A lone cysteine sits in the exposed N-terminal strand of Rpo4, a subunit of archaeal RNA polymerase and the target here. Beside that strand lies a helical surface rich in aliphatic and aromatic side chains.

Target sequence: MPPKVLSEKCLTLSEVKELLEEREKEGRLSHAQKATLDYVRLFSKLSASKSRELVNLLVEKYELKELTATQIVNVLPQTVDELKVFLAYETKSFRKEELEGMVNLIREFSEKPE

Starting minibinder, 93 residues: ESEILKDKLYLIFQFGIDDNELRAILIDKNGIFTLRRYEFDDEEEYKEFLEELDPSSLSTTDIREILFPEPLAPLGGSTSYKERYKKFLRKLR

A model of the two together, with the target as the first chain:
């Protein structure tokens, strides 16, 4: 009964923000869309392009699942202890150097969010 | 209740139909946003899909529950994140 899903992609909060802001220029946000836009405005920190770039780097360099990388980018953990929370469901272990590398990458993007 | 409701995808908005494909932004019960492309065999299948999702069933209350479910386990539970979420919900009232 459900239609065929051709593809799907996790979006960062910043990407949702960009799409809803474009829709808002048309003057047609529903109450649910406005609630969503208010939420993503409050919590997004990077531009959409920077957030996508960081997701891609985390997936490529550290072999994270896309969902894990998206969750990380939506929060931008600043310490290894915070980062480890998101890695609990990954199937691989990460060495200390890898954890520190991820945090450094996240901090670099946080310092240049646009 | 349908499998769609039990399996937790809510339509935020749709971009329209082109060549029997729909692009849509969905949110799941964990607050994760997904861009999906759907293919429909015909216009009746599309109308049935929209009726099952019924955009009017996604209220401001439903959005609040989706955006602030259980924290993404195990985020470590920064108090400031939870408190910011609660303030955001109060602003929507």
């Amino acid at each position: 009964m459900p239609p065929k899903v051709l593809s799907e992609k996790c979006l960062t909060l910043s990407e949702v923000k960009e799409l809803l802001e474009e829709r808002e220029k048309e003057g047609r946000l529903s109450h649910a869309q406005k609630a969503t836009l208010d939420y993503v405005r409050l919590f997004s920190k990077l531009s959409a392009s920077k957030s996508r770039e960081l997701v891609n780097l985390l997936v490529e360099k550290y072999e994270l699942k896309e969902l894990t990388a998206t969750q990380i980018v939506n929060v931008l953990p600043q310490t290894v202890d915070e980062l480890k929370v998101f890695l609990a469901y990954e199937t691989k272990s990460f060495r200390k150097e890898e954890l520190e590398g991820m945090v450094n990458l996240i901090r670099e993007f946080s310092e240049k969010p646009e | 209740e349908s499998e769609i409701l039990k399996d937790k995808l809510y339509l935020i908005f749709q971009f329209g139909i082109d060549d029997n494909e729909l692009r849509a932004i969905l949110i799941d019960k964990n607050g994760i946003f997904t861009l999906r492309r759907y293919e429909f065999d015909d216009e009746e299948e599309y109308k049935e899909f929209l009726e099952e999702l019924d955009p009017s069933s996604l209220s401001t209350t439903d959005i609040r529950e989706i955006l602030f479910p259980e924290p993404l386990a195990p985020l470590g539970g920064s108090t400031s994140y939870k408190e910011r979420y609660k303030k955001f919900l109060r602003k929507l009232r």

The binder's third strand pairs with the target's strand, while its helices and a long loop reach over the helical surface. All structures and effects on binding described here are computed, and none has been checked by experiment. Mutations always refer to the binder, and each mutant is compared with the template, the best design up to that point.

## Mutant 1: E39D

E39D performs on a par with the template in silico. Binder position 39, in the third strand, hydrogen bonds backbone to backbone with target Lys4 and rests against target Leu6. The shorter aspartate keeps both interactions and the negative charge.

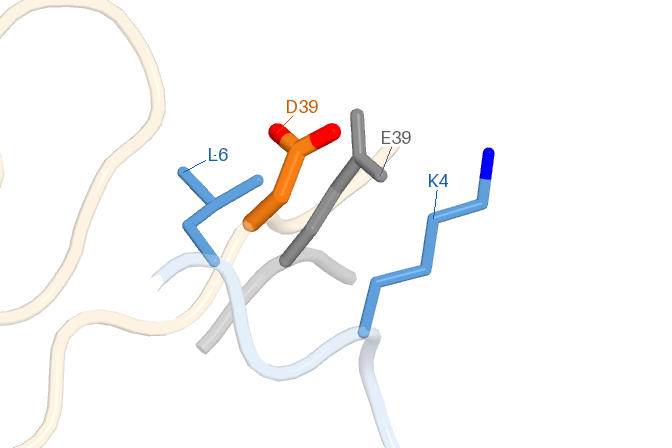
E39D beside Lys4 and Leu6, with the old side chain gray, the new one orange and target residues blue. The close-ups each come from a single predicted structure, whose polar contacts are dashed; the text counts only contacts that most of the models share.

## Mutant 2: E45A

With E45A, the computed outcome is essentially unchanged. Glu45, in the binder's first helix, lies against target Pro3, whereas alanine only grazes target Met1. The glutamate seems dispensable, perhaps because binder Tyr38, Phe40 and Phe49 also cover the proline.

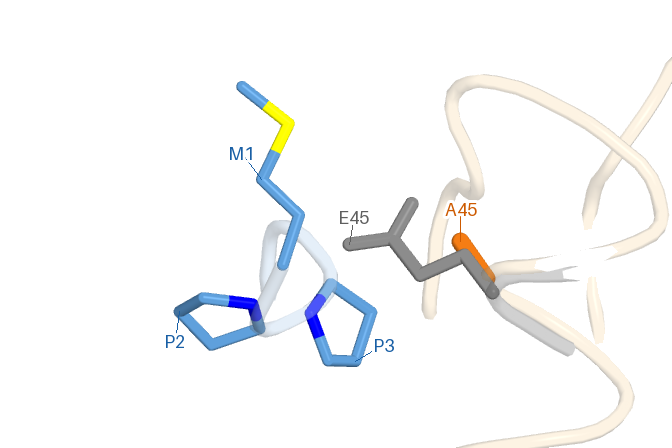
E45A near target Met1, Pro2 and Pro3.

## Mutant 3: L92F

L92F also matches the template in silico. Leu92, at the end of the binder's third helix, touches target Asp38, and phenylalanine finds no lasting partner. A hydrocarbon against a carboxylate probably offers little to lose.

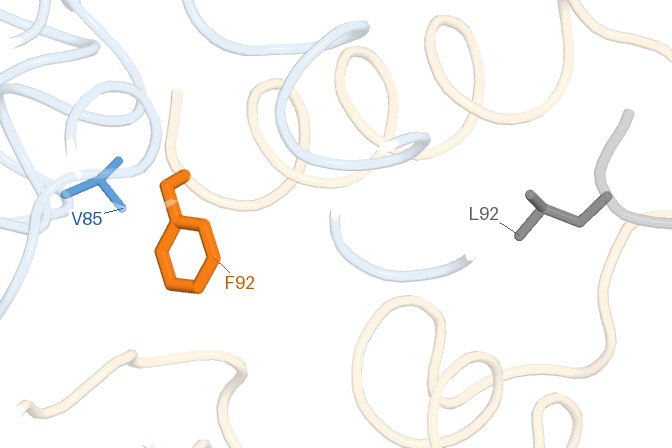
L92F with target Val85, the old binder superimposed on the new pose.

## Mutant 4: L67W+Y81W+F88L

L67W+Y81W+F88L makes no clear difference in silico. In the template, binder Leu67 meets target Tyr39, binder Tyr81 hydrogen bonds to the backbone of target Val75, and binder Phe88 covers target Asp38, Tyr39 and Leu42. Neither tryptophan holds a contact, Leu88 just brushes target Val75, and the pose shifts. These losses do not explain the even result.

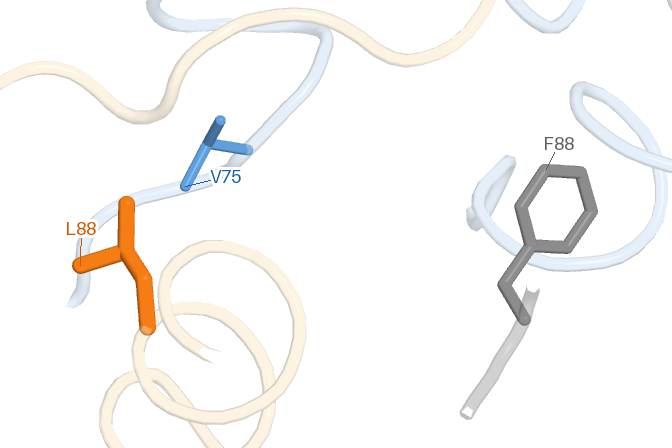
F88L near target Val75, the old binder superimposed on the new pose.

## Mutant 5: I32N+L67F+G77I

I32N+L67F+G77I outperforms the template by a wide margin in silico, and all three mutations are carried forward. In the binder's third strand, Ile32 lies against target Leu67 and Gln71. Asparagine keeps the leucine contact and adds a hydrogen bond to the glutamine, a suitable partner for its amide. In the second helix, Phe67 retains the contact with target Tyr39 and also reaches target Thr36.

Loop position 77 has no steady contact before or after, but nearby binder Pro71 now settles on target Val75 and Phe86, and binder Leu72 on Val75. Replacing a flexible glycine may help organize this loop, although no single mutation can be credited.

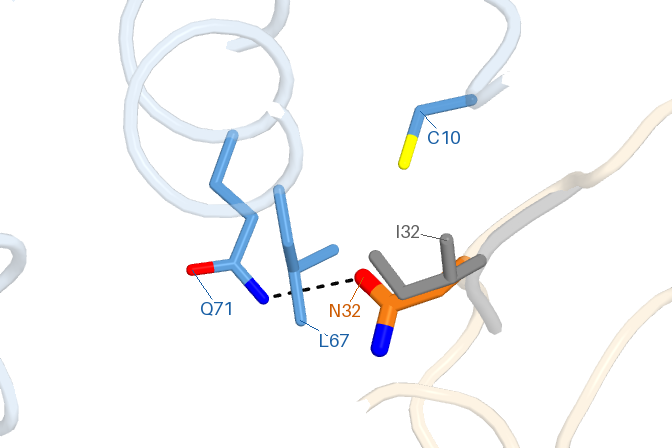
I32N among target Cys10, Leu67 and Gln71.

## Mutant 6: L11P

L11P underperforms in silico. Neither residue at this position in the binder's first strand holds a target contact, so the cause is probably indirect. Proline lacks a backbone NH and fits strands poorly, and it may disturb neighboring Ile12, whose backbone hydrogen bonds to target Gln33.

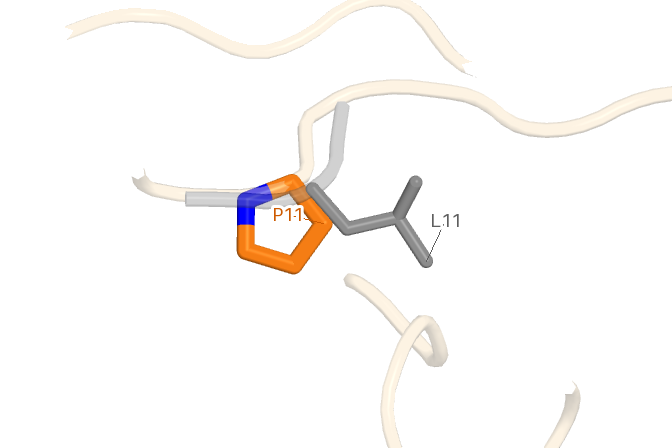
L11P, with no target residue close enough to be drawn.

## Mutant 7: E21A+T34D+L75H

E21A+T34D+L75H underperforms severely in silico. In the template, binder Glu21 rests on target Leu6, Thr34 skims the target strand from Glu8 to Leu11, and loop residue Leu75 meets target Glu82 and Val85. The mutant cannot be placed reliably, so its contacts are unknown. Aspartate is a poor strand former and could repel target Glu8, but trimming Glu21 or making position 75 more polar could matter as much.

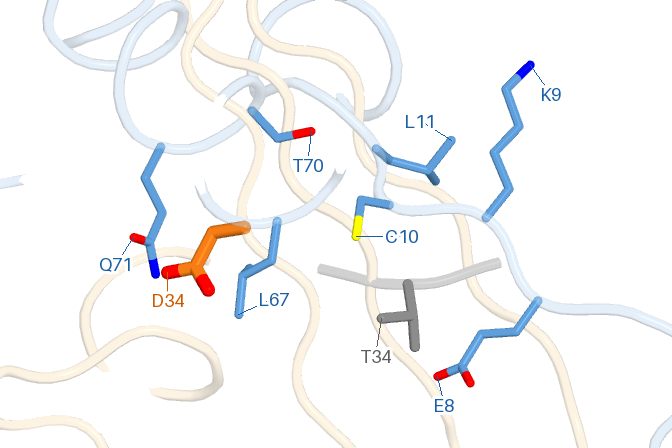
T34D near target Glu8, Lys9, Cys10 and Leu11, the mutant superimposed on the template's pose.

## Mutant 8: F13M

In silico, F13M outperforms the template and replaces it. Phe13, in the binder's first strand, touches only target Arg23 at this stage. Methionine keeps that contact and extends to target Leu19 and Leu20. Its flexible, nonpolar chain probably follows this helical surface more closely than a rigid ring can.

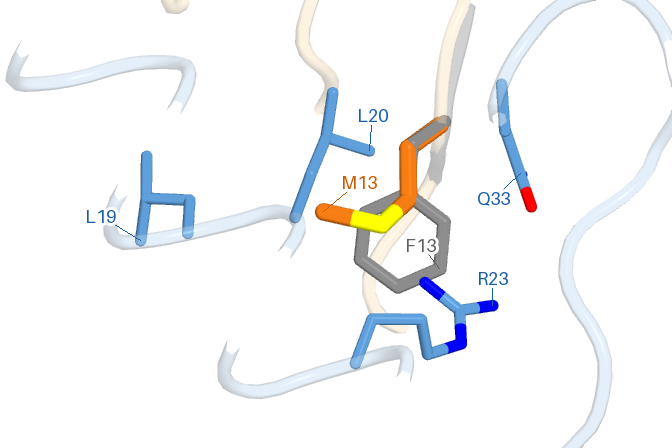
F13M with target Leu19, Leu20, Arg23 and Gln33.

## Mutant 9: Y81L

The Y81L mutant underperforms in silico. Leucine preserves the contact that Tyr81, in the binder's third helix, makes with target Phe43. The change appears in the adjoining loop: binder Ser78 gains a backbone hydrogen bond to target Glu82, but Pro71 leaves target Val75 and Phe86, and Leu72 leaves Val75. In this template, the tyrosine may help seat the loop.

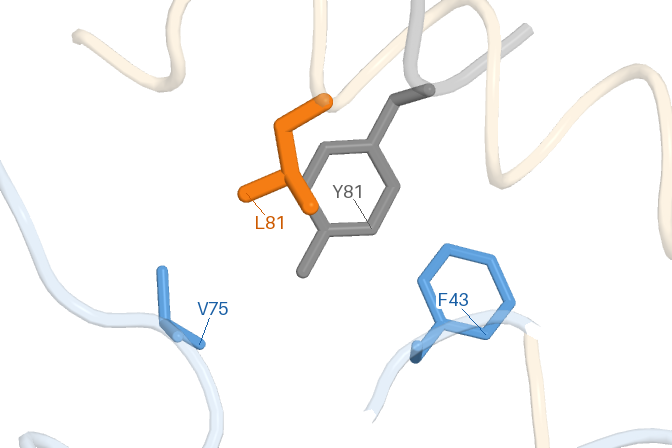
Y81L near target Phe43 and Val75.

## Mutant 10: R84W

R84W likewise underperforms the template in silico. Arg84, in the binder's third helix, lies against target Phe43, close to the like charge of target Lys45. Tryptophan removes that possible repulsion but makes no stable contact, and binder Ile4 loses its hold on target Glu8 and Cys10. The bulky ring may be hard to accommodate in the existing pose.

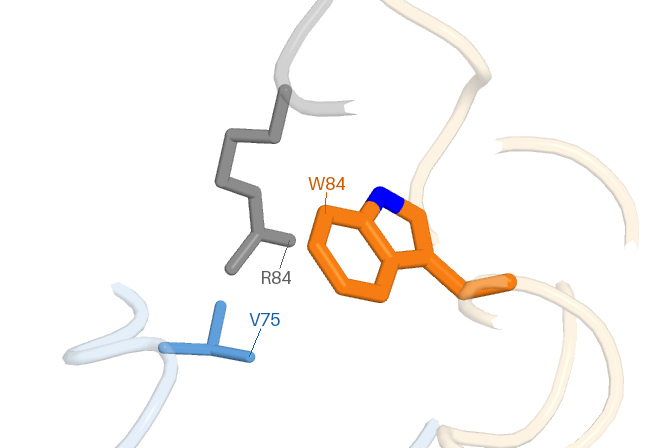
R84W with target Val75, the old binder superimposed on the new pose.

## Mutant 11: I4A

I4A underperforms in silico. Ile4, in the binder's N-terminal tail, packs against target Glu8 and Cys10 and makes a backbone hydrogen bond to Glu8. Alanine keeps none of this. Binder Leu5 also leaves target Leu67, and binder Thr34 loses its hydrogen bonds to the target strand. Despite new contacts with target Met1 and Phe43 elsewhere, the result suggests that a substantial nonpolar side chain pins the tail in place.

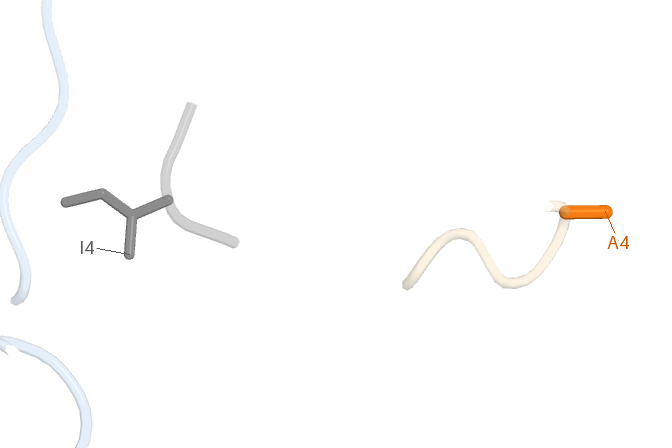
I4A, the old binder superimposed on the new pose, with no target residue close enough to be drawn.

## Mutant 12: F15L+F33Y+R84L

F15L+F33Y+R84L comes out level with the template in silico. Binder Phe33, in the third strand, pairs its backbone with target Leu11 and sits among target Leu13, Val16, Thr36 and Val40. Tyrosine retains all of these but Val40. Leu15 gives up target Leu19 and only grazes Arg23, while Leu84 gives up target Phe43 and only grazes Leu42. New packing of binder Phe68 on target Ala35, Thr36 and Tyr39 may offset the losses.

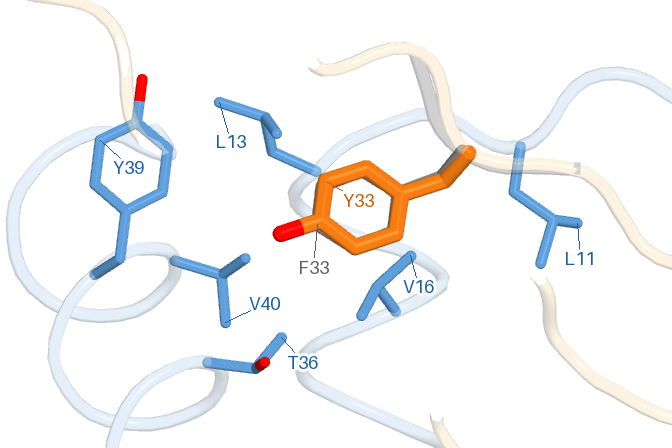
F33Y among target Leu11, Leu13, Val16, Thr36, Tyr39 and Val40.

## Mutant 13: E39W

E39W neither outperforms nor underperforms in silico. Tryptophan keeps the backbone pairing with target Lys4 and the contact with target Leu6, and its large ring finds nothing new. Since the pairing uses main-chain atoms, very different side chains can sustain it.

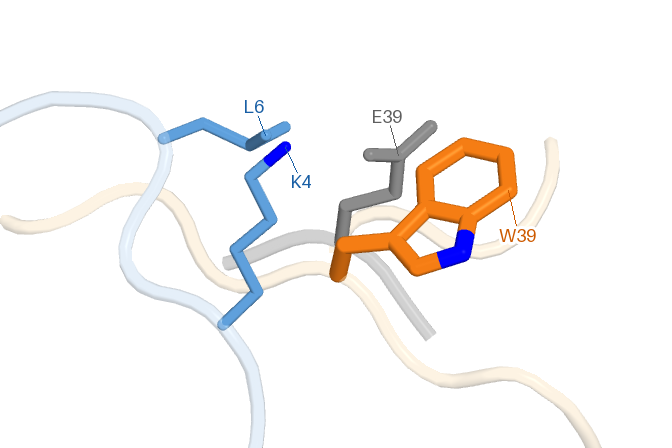
E39W beside target Lys4 and Leu6.

## Mutant 14: E39D

On the current template, E39D outperforms in silico and is retained. Aspartate again preserves the interactions with target Lys4 and Leu6, while binder Phe67 loses touch with target Thr36. The contacts do not account for the gain. The same mutation was neutral in the starting design, so its value appears to depend on the surrounding sequence.

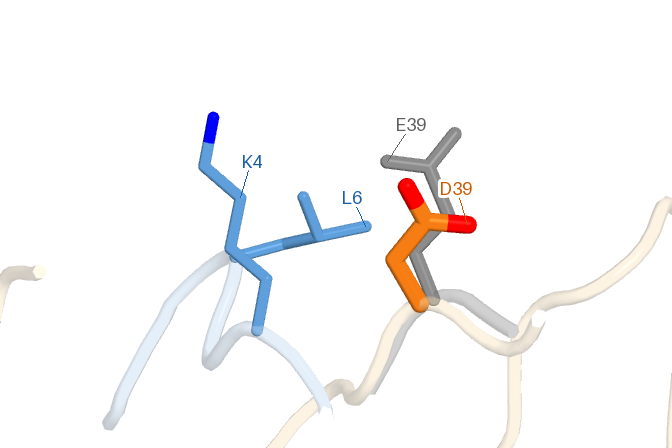
E39D beside target Lys4 and Leu6.

## Mutant 15: T60E

T60E underperforms the new template in silico. Thr60, in the binder's second helix, has only a glancing contact with target His31, and glutamate has none that lasts. Binder Pro71 and Leu72 again lose their contacts on the target's Val75 and Phe86 patch. This may be the cost, though its link to position 60 is unclear.

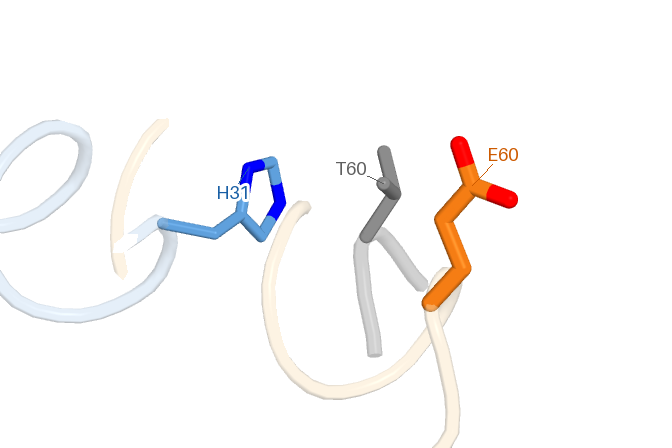
T60E near target His31.

## Mutant 16: Q14Y+T34V+R84K

Q14Y+T34V+R84K underperforms in silico. Tyr14 keeps the backbone hydrogen bond to target Arg23, and Lys84 stays on target Phe43 while adding a hydrogen bond to the backbone of target Leu42. Binder Thr34 hydrogen bonds to target Glu8 and the backbone of Lys9, whereas valine, similar in shape but without a hydroxyl, merely packs against Lys9 and Cys10. Binder Ile4 and Leu5 also lose their backbone bonds to Glu8. The thinner polar network is a plausible cause, but the mutations are not separated.

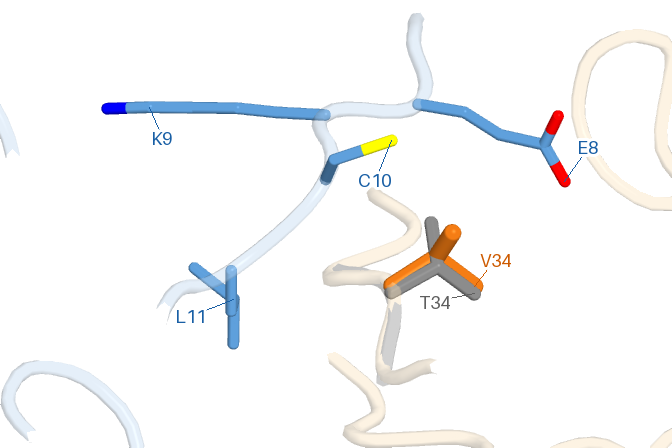
T34V beside target Glu8, Lys9, Cys10 and Leu11.

## Mutant 17: L92F

This time L92F underperforms in silico. Leu92 now only skims target His31 and Ala35, and phenylalanine packs against both. However, binder Ile63 loses target Ala35, and Pro71 comes off target Val75 and Phe86, while contacts grow around target Leu42 and Phe43. The ring helps in neither background, and here its closer fit may come at the expense of packing elsewhere.

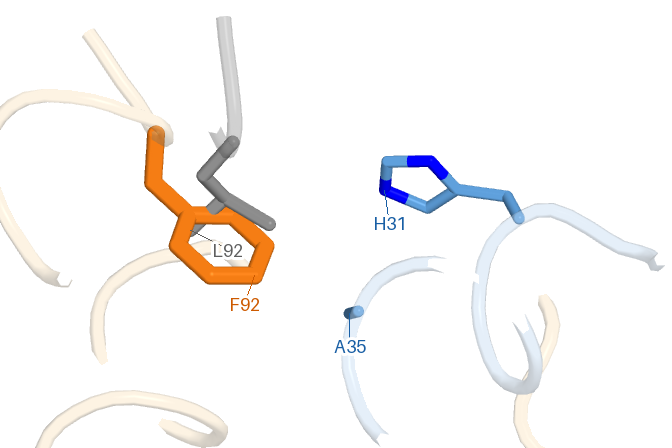
L92F against target His31 and Ala35.

## Mutant 18: I12V+D39E+P71A

I12V+D39E+P71A underperforms by a large margin in silico. Val12 keeps the binder's contacts with target Gln33 and Thr36, and Glu39 keeps those with target Lys4 and Leu6, though it reverses an earlier gain. Ala71 loses the proline's packing on target Val75 and Phe86, and the binder's tail loses contacts with target Val5 and Glu8. Loosening both loop and tail could explain the drop, without singling out any mutation.

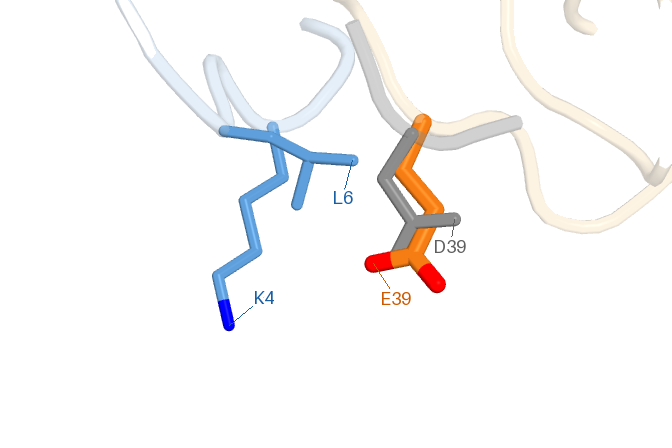
D39E beside target Lys4 and Leu6.

## Mutant 19: R37K+F67L+P71A

The R37K+F67L+P71A mutant underperforms in silico. Lys37 preserves backbone pairing with target Leu6 and Ser7 but lacks arginine's additional hydrogen bond to Ser7. Binder Leu67 still meets target Tyr39. Ala71 again makes no lasting contact, and neighboring Leu72 withdraws from target Glu82 and Val85. Proline may both stiffen the loop and supply a nonpolar face, although P71A is never tested alone.

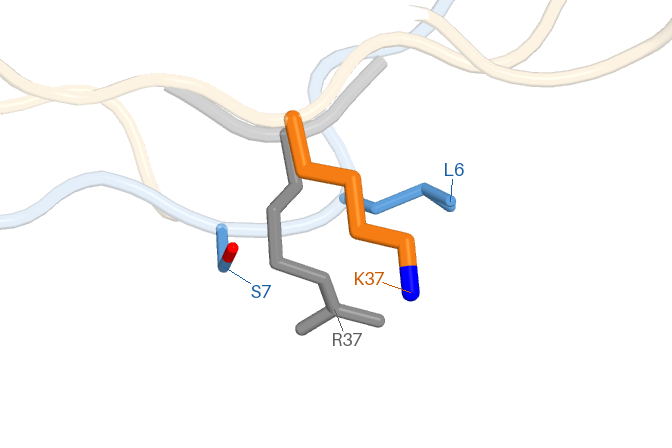
R37K beside target Leu6 and Ser7.

## The resulting design

The best design is mutant 14, which carries F13M+I32N+E39D+L67F+G77I. It far outperforms the starting binder in silico, and its interface is predicted with confidence.

Final sequence: ESEILKDKLYLIMQFGIDDNELRAILIDKNGNFTLRRYDFDDEEEYKEFLEELDPSSLSTTDIREIFFPEPLAPLGISTSYKERYKKFLRKLR

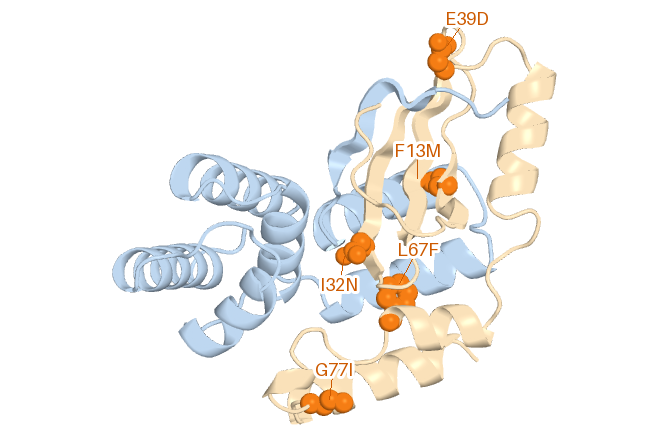
The final complex, with the target pale blue, the binder pale orange and side chains that differ from the start as orange spheres.

## What Rpo4 asks of a binder

The predictions favor a binder strand paired with the target's backbone from Lys4 to Leu11. On the binder, this means an aromatic residue at 33 facing target Leu13 and Val16, threonine at 34 and arginine at 36 engaging target Glu8, and arginine at 37 bonding to target Ser7. These assignments rest mainly on modeled contacts. Position 39 accepts varied side chains, with aspartate preferred in the later background, and Ile4 appears to anchor the tail beside target Cys10.

On the target's helices, the models favor flexible methionine at binder 13 against Leu19 and Leu20. They also favor Asn32, Phe67 and Ile77 as a set, with the asparagine bonding to target Gln71. Binder Pro71 and Leu72 should cover target Val75 and Phe86, since every mutant seen to lose the proline's contact underperforms in silico. Binder Tyr81 and Arg84 provide packing against target Phe43.

The predictions discourage proline at binder 11, alanine at 4, glutamate at 60, leucine at 81 and tryptophan at 84, and give no support to phenylalanine at 92. Replacing Thr34 or Pro71 also looks risky, though that evidence comes only from combined mutations.